# Antibody Fv design against ThiS

An arginine in a loop of ThiS, the bacterial sulfur carrier protein, stands out at the site studied here. Acidic residues surround it, and a small hydrophobic patch lies nearby. The binder is an antibody Fv, numbered sequentially along each chain rather than by an antibody scheme.

Target sequence: MTLTINGEKKSFEKTSLNIRNLLELLDLPLDHIAVELNRSIIPKSQFAETPLADEDVIEIVRFVGGGKSSPSGQLII

Starting design: VH: QVQLQQSGAELAKPGASVNLSCKASGYTFTDNAIHWVKQRPGQGLEWIGYIYPEFGMASYNQQFKDKATLTADKSSSTAYMQLSRLTYEDSSVYYCARDNPLDKNGGYGMDVWGTGTTVTVSS VL: DVLMTQIPLSLPVSLGDQASISCRSSQNLVNGRGQSGLEWYLQKPGQSPKLLIYKISNRFSGVPDRFSGSGSGTDFTLKISRVEAEDLGVYYCFQGLRWPYTFGSGTKLEIK

Folding the sequences together gives this model.
């Protein structure tokens, strides 16, 4: 499975992943994480039930409380 | 009536920075991403990136990641783009546009555009 | 990056003619979910772009039915059944499916 994550293509040997599996593979905490899948924001309550498909475009960001406009807290993966 | 009101023309010297604003009205600002688009004089459109205001979540075309910084202020319903280390190649009209889901099956479009901000980089 | 090539670059017409604009992508624009990010925009002289078509063939609200989009894979077409004066300007295709998102080169629809 090949995904575009934060603008970079990444390949995974697994053929069946959901968003929660992906975050675990990337060693990312679930707290204060926002995920966008193909131009759509996915709520945290749906991470484990949202399957990924080959060629999905995913943005993952850590946000600070209150959703400030500052770029601080950007996630490096 | 949904509107994106962009800030006025900018004149800047090479090496400077400018901050462009895009004020949203007529909808809930945090519901939609805002795209930013560059158009050089007499040229086509270039996609810079977009921001989700609710989380401050910005995503960039790699071509622009060292040039543009996207932010949002939820209290004023305003998206911003800062252009840094300006060169003559940055002289363009810059548009903001709302990304809107148009159906339940992944249909999206930039359904509302600002009128554009002209940036002129000149010695 | 996905290169979006539009043909022709300039399309002179008489009012009332049918017009056809081609957009070709360097990569397949249908993902594993069957989604397509292909959109069409019109920029009239001195104006911001306006959305015409989304998801290949869906007309945006208020767009006249003389506009139609079609295509699949790498080959897409916008047709105007009877060109009117307000249809003149530059047409852009856009893909929002593969990173980074990209516009086509543009097609100028102008009077002969």
């Amino acid at each position: 499975m090949t995904l575009t994550i934060n603008g970079e293509k990444k390949s995974f040997e697994k053929t069946s992943l959901n968003i929660r599996n992906l975050l675990e593979l990337l060693d990312l905490p679930l707290d204060h994480i926002a995920v966008e899948l193909n131009r759509s924001i996915i709520p945290k309550s749906q991470f484990a039930e949202t399957p990924l498909a080959d060629e999905d475009v995913i943005e993952i960001v850590r946000f600070v409380g209150g959703g400030k406009s500052s770029p601080s807290g950007q996630l490096i993966i | 009536q949904v509107q994106l009101q962009q800030s006025g023309a900018e004149l800047a010297k090479p090496g400077a920075s400018v901050n462009l604003s895009c004020k949203a009205s007529g909808y809930t600002f945090t519901d939609n991403a805002i795209h930013w688009v560059k158009q050089r004089p007499g040229q086509g459109l270039e996609w810079i990136g977009y921001i989700y205001p609710e989380f401050g979540m910005a995503s960039y075309n790699q071509q622009f990641k060292d040039k543009a910084t996207l932010t949002a202020d939820k209290s004023s319903s305003t998206a911003y783009m800062q252009l840094s280390r300006l060169t003559y190649e940055d002289s363009s009209v810059y548009y903001c546009a709302r990304d809107n889901p148009l159906d339940k099956n992944g249909g999206y479009g930039m359904d509302v555009w600002g009128t554009g901000t002209t940036v002129t980089v000149s010695s | 990056d996905v290169l979006m090539t539009q043909i022709p670059l300039s399309l002179p017409v008489s009012l009332g003619d049918q017009a056809s604009i081609s957009c070709r992508s360097s990569q397949n624009l249908v993902n594993g979910r069957g989604q397509s990010g292909l959109e069409w925009y019109l920029q009239k002289p001195g104006q911001s772009p306006k959305l015409l078509i989304y998801k290949i063939s869906n007309r945006f609200s208020g767009v006249p039915d003389r506009f139609s989009g079609s295509g699949s894979g790498t080959d897409f077409t916008l047709k105007i059944s009877r060109v009117e004066a307000e249809d003149l300007g530059v047409y852009y295709c856009f893909q929002g499916l593969r990173w980074p998102y990209t516009f086509g080169s543009g097609t100028k629809l102008e009077i002969k």

All structures and binding effects on this page are computed, and none is measured. Each mutant is built on and compared with the template, meaning the best design up to that point.

In the starting model, that arginine, target R39, forms salt bridges with heavy D99 and light E39 and lies against heavy Y108 and light Y101. CDR-H2 covers the target's strands, while the light chain meets the loop running from target P51 to D56.

## The heavy-chain loops

The mutant containing heavy P101N is predicted to bind more loosely, and the template stays. P101, in CDR-H3, has no steady contact with the target, yet the mutant cannot be placed with confidence. Proline restricts the backbone, so it may help shape the loop in this template, but the contacts offer no explanation.

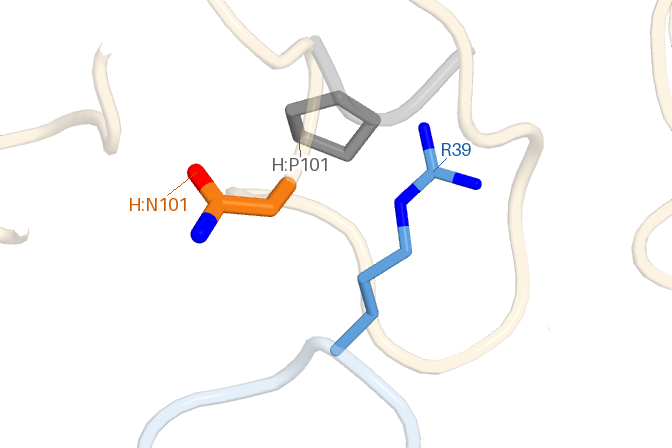
Heavy P101N near target R39, with the old side chain in gray, the new one in orange and the target in blue. The close-ups each come from a single predicted structure, whose polar contacts are dashed; the discussion ignores those that don't recur across predictions.

Swap in heavy A33S and the Fv ends up a stronger binder in the prediction, so this mutant becomes the template. Neither alanine nor serine at this CDR-H1 position touches the target steadily. Heavy Y52 even stops packing on target E36, and heavy Y108 loses its hydrogen bond to the target R39 backbone. The contacts do not account for the gain, which may come from an effect within the antibody.

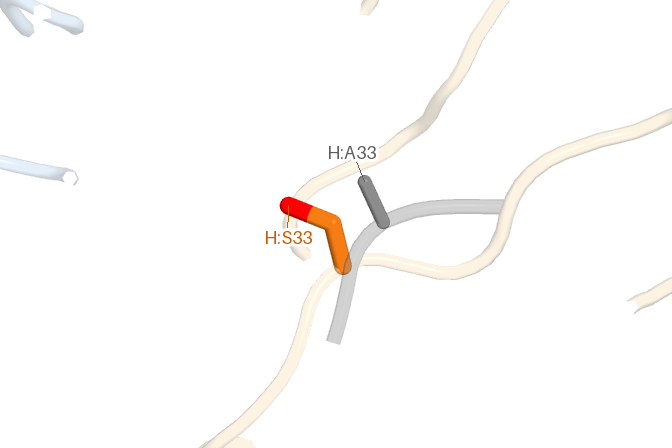
Heavy A33S, with no target residue close enough to be drawn.

The short version for heavy Y52M is much weaker predicted binding, and the mutation is dropped. The CDR-H2 tyrosine rests on target I41, whereas methionine lies against target E36. The pose shifts, and heavy M57 comes away from target V35, E36 and E59. A rigid ring probably seats this loop on the hydrophobic patch better than a flexible side chain can.

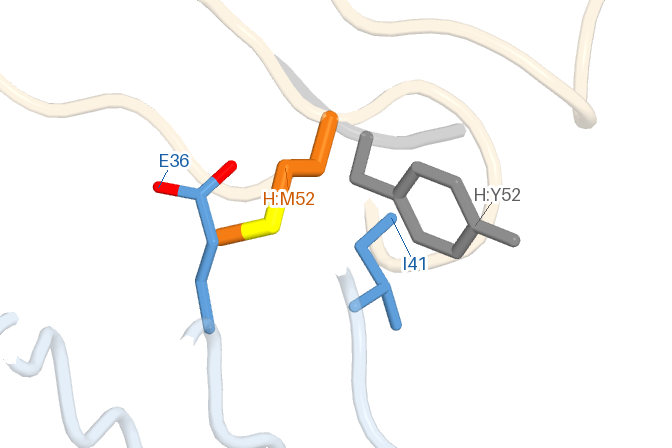
Heavy Y52M with target E36 and I41.

## CDR-L1, CDR-H3 and the target's charged loops

For light R33L, the computed result is far weaker binding, so arginine stays. R33 in CDR-L1 forms a salt bridge with target D56, donates a hydrogen bond to the target P51 backbone and packs against target A53 and D56. Leucine offers neither the charge nor a side-chain donor, and no reliable pose emerges for the mutant.

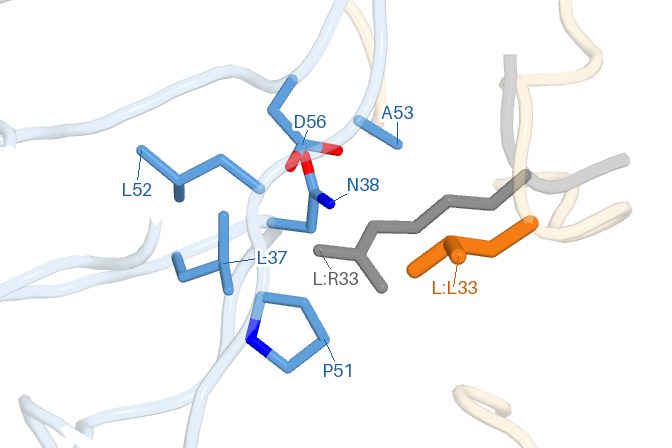
Light R33L laid onto the template's pose, with target P51, A53 and D56 among the residues drawn.

With heavy D99L, the predicted binding outlook is positive, and this mutant is the new template. The CDR-H3 aspartate's salt bridge to target R39 gives way to leucine packing on the same residue, and the backbone of light G96 gains a hydrogen bond to that arginine.

Burying a carboxylate carries a cost because it must shed its water. With light E39 available to balance the charge, target R39 may be better served by a nonpolar neighbor than by another acid.

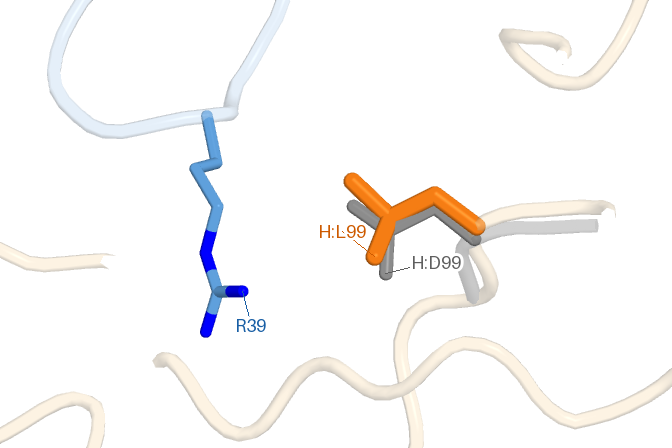
Heavy D99L beside target R39.

The mutant containing heavy L99W is modelled as binding far more loosely, and leucine is kept. Where leucine fits against target R39, tryptophan leaves the complex without a dependable pose. Both are hydrophobic, so size and shape are the likely difference: the indole may be too large for a space that accepts aspartate or leucine.

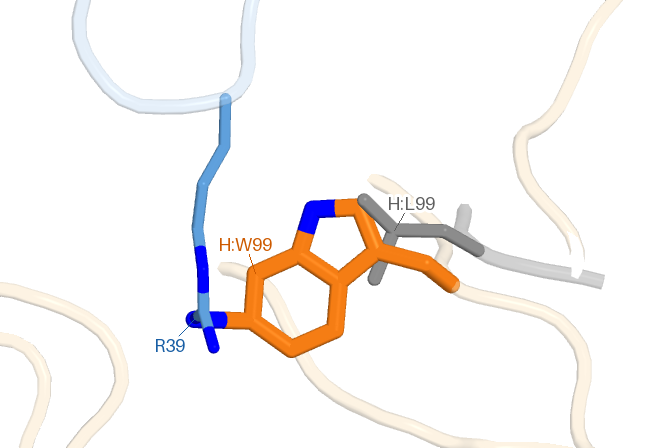
Heavy L99W beside target R39.

Swap in light R33M and the expected result is a much weaker binder, which is set aside. Methionine keeps much of arginine's length and flexibility but cannot replace its salt bridge to target D56 or its hydrogen bond to the target P51 backbone. The pose is again uncertain, suggesting that reach without the charged tip is not enough.

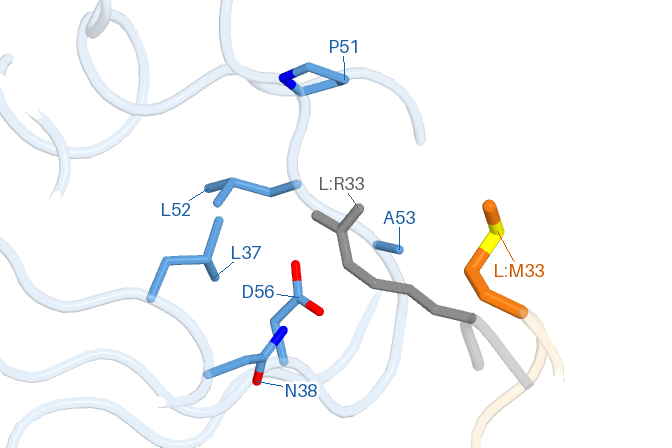
Light R33M laid onto the template's pose, near target P51, A53 and D56.

For heavy G109A, the short version is little or no predicted change, and the template keeps glycine. Neither residue at this CDR-H3 position holds a contact with the target. Neighboring heavy Y108 picks up hydrogen bonds to target R39 and S40, but these bring no clear advantage. The added methyl group appears simply to be tolerated.

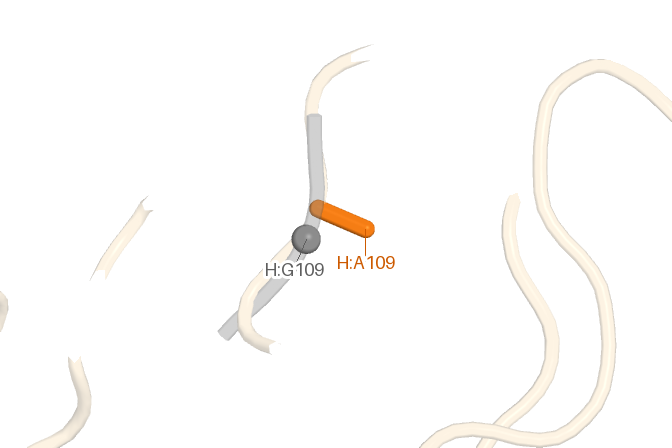
Heavy G109A, with no target residue near enough to show.

Computed binding for light R33G is far weaker, and the template is unchanged. Glycine removes the side chain that reaches target P51, A53 and D56, and the model finds no convincing placement. Leucine, methionine and glycine differ widely in bulk yet fare alike, which points to the loss of arginine's charge and hydrogen bonding as the shared cause.

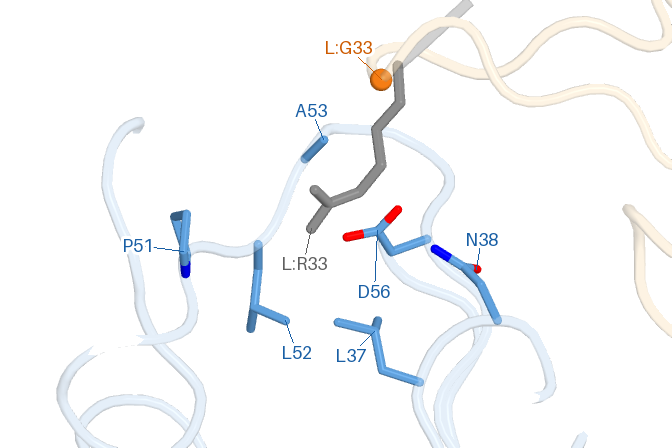
Light R33G facing the target loop that carries P51, A53 and D56.

## CDR-H2 and the target's strands

The predicted outlook for heavy S59Y is strongly negative, so serine remains. This small CDR-H2 residue sits against target E59 and hydrogen-bonds to it. Tyrosine also has a hydroxyl, but carries it much farther out on a bulky ring, and the mutant has no trustworthy pose. There may be too little room for it.

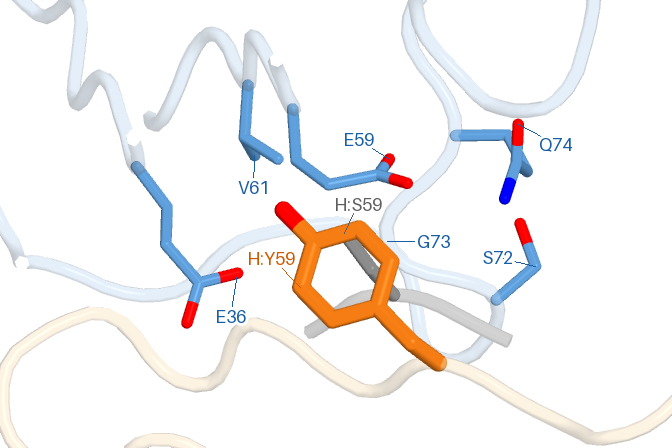
Heavy S59Y with target E36, E59 and V61 among the surrounding residues.

The mutant containing heavy T28N/M57F/Y108W is predicted to bind more loosely, and none of these mutations is kept. Position 28 in CDR-H1 makes no steady target contact either way, and W108 packs on target R39 and S40 as tyrosine does. The clearest change is at heavy 57, where methionine spans target A34, V35, E36, E59 and V61 but phenylalanine retains only E59 and V61. Framework residue heavy T71 also leaves target P71. Poorer coverage of the strands is a plausible cause, though these mutations are not tested separately.

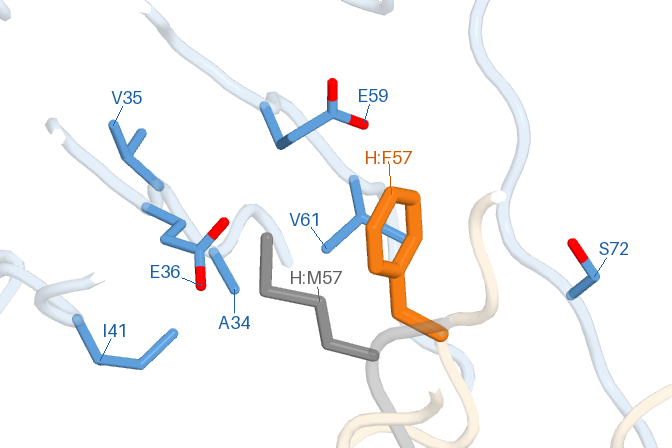
Heavy M57F over target A34, V35, E36, E59 and V61.

Swap in heavy S59R and the Fv is predicted to be a far weaker binder, so the template again stands. Arginine replaces serine's hydrogen bond with a salt bridge to target E59 and also packs on target N6. Meanwhile, light W99 loses touch with target V57, and heavy T71 with target P71. Together with the tyrosine result, this suggests that a large side chain here disturbs the surrounding fit, even when its charge complements the target.

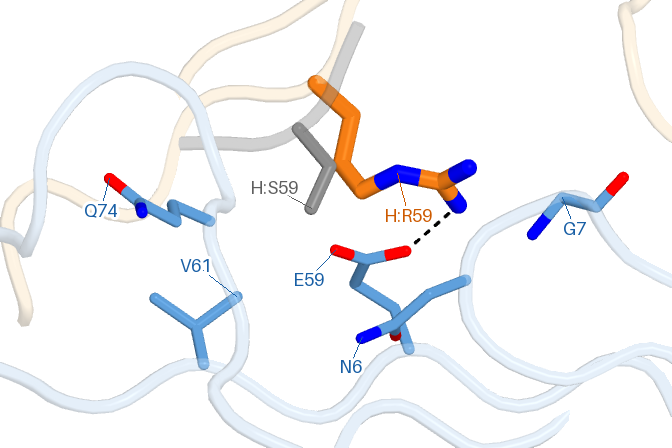
Heavy S59R with target N6, G7 and E59 among the residues drawn.

## The loops around the rim of the site

The short version for heavy P101N/K104G with light S36T is tighter predicted binding, and all three mutations enter the template. None of these positions, in CDR-H3 and CDR-L1, contacts the target steadily before or after. Light Q35, next to the new threonine, gains a hydrogen bond to target N38, so an adjustment of loop shape may be involved.

No single mutation can take the credit. P101N alone is unfavorable on the starting design, so here its companions may outweigh it, or its effect may depend on the surrounding sequence.

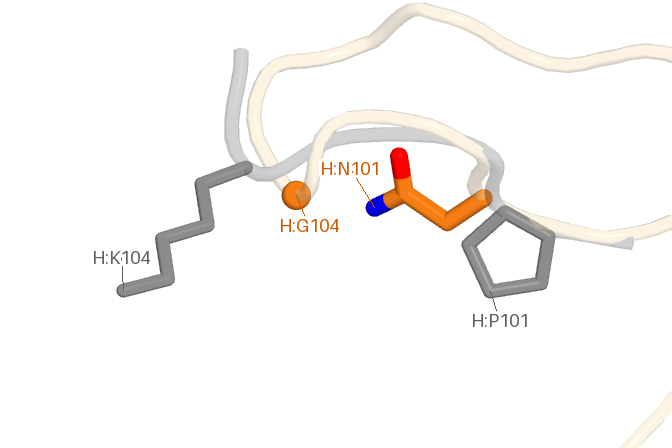
Heavy P101N/K104G, with no target residue within drawing range.

For heavy Y52T/F55S with light R98Q, computed binding is much weaker, and the mutant is discarded. In the template, heavy Y52 covers target I41, heavy F55 covers target A34, I41 and F63, and light R98 in CDR-L3 pairs with target E55. The mutant trades both rings for small polar groups and removes that positive charge, and its pose cannot be settled. Any of these losses could matter, and their shares are unknown.

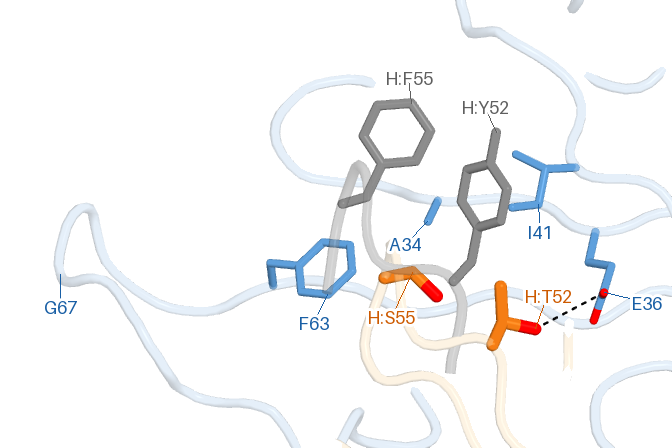
Heavy Y52T/F55S with target A34, I41 and F63 among the residues drawn.

Light N31A has a strongly negative predicted binding outlook, and asparagine is retained. N31 in CDR-L1 only grazes target N38 and E55, and alanine still brushes E55. The larger changes are in its neighbors: light G32 loses its backbone hydrogen bond with target D54, light R33 stops packing on target D56, and light Q35 switches its hydrogen bond from target N38 to D56. Heavy M57 gains contact with target I41, evidently without compensating. N31 probably holds CDR-L1 in a shape that lets the other residues engage.

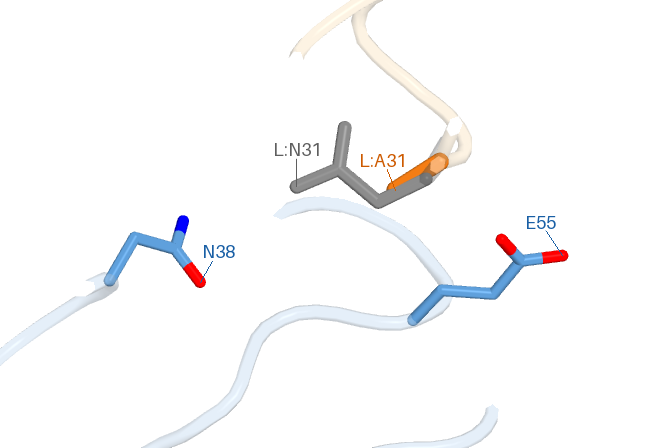
Light N31A beside target N38 and E55.

## What ThiS wants from a binder

The best design carries heavy A33S/D99L/P101N/K104G and light S36T. It is predicted to bind far better than the starting Fv, with moderate confidence in the modelled interface.

Final design: VH: QVQLQQSGAELAKPGASVNLSCKASGYTFTDNSIHWVKQRPGQGLEWIGYIYPEFGMASYNQQFKDKATLTADKSSSTAYMQLSRLTYEDSSVYYCARLNNLDGNGGYGMDVWGTGTTVTVSS VL: DVLMTQIPLSLPVSLGDQASISCRSSQNLVNGRGQTGLEWYLQKPGQSPKLLIYKISNRFSGVPDRFSGSGSGTDFTLKISRVEAEDLGVYYCFQGLRWPYTFGSGTKLEIK

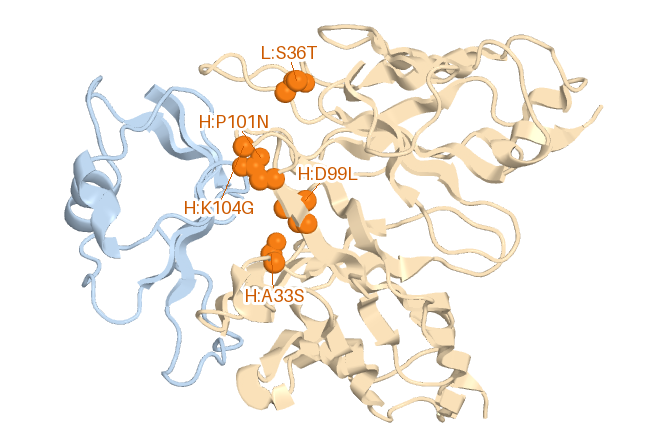
The final complex, with the target in pale blue, the binder in pale orange and the side chains that differ from the start as orange spheres.

Around target R39, the predictions favor a medium-sized nonpolar residue at heavy 99, with leucine preferred to aspartate or tryptophan. Light E39 supplies the countercharge in the model, and heavy Y108 and light Y101 provide aromatic packing. For the loop from target P51 to D56, they favor arginine at light 33, apparently supported by asparagine at light 31, with light R98 paired to target E55.

On the strands and hydrophobic patch, the favored design keeps tyrosine at heavy 52 and a small hydrogen-bonding serine at heavy 59. It also retains heavy F55 and the flexible heavy M57, although both are varied only in combinations.

The predictions argue against bulky residues at heavy 59 or 99, an uncharged side chain at light 33, and removing the CDR-H2 rings. They also caution against treating a new salt bridge as an automatic gain, or a residue with little target contact as free to change.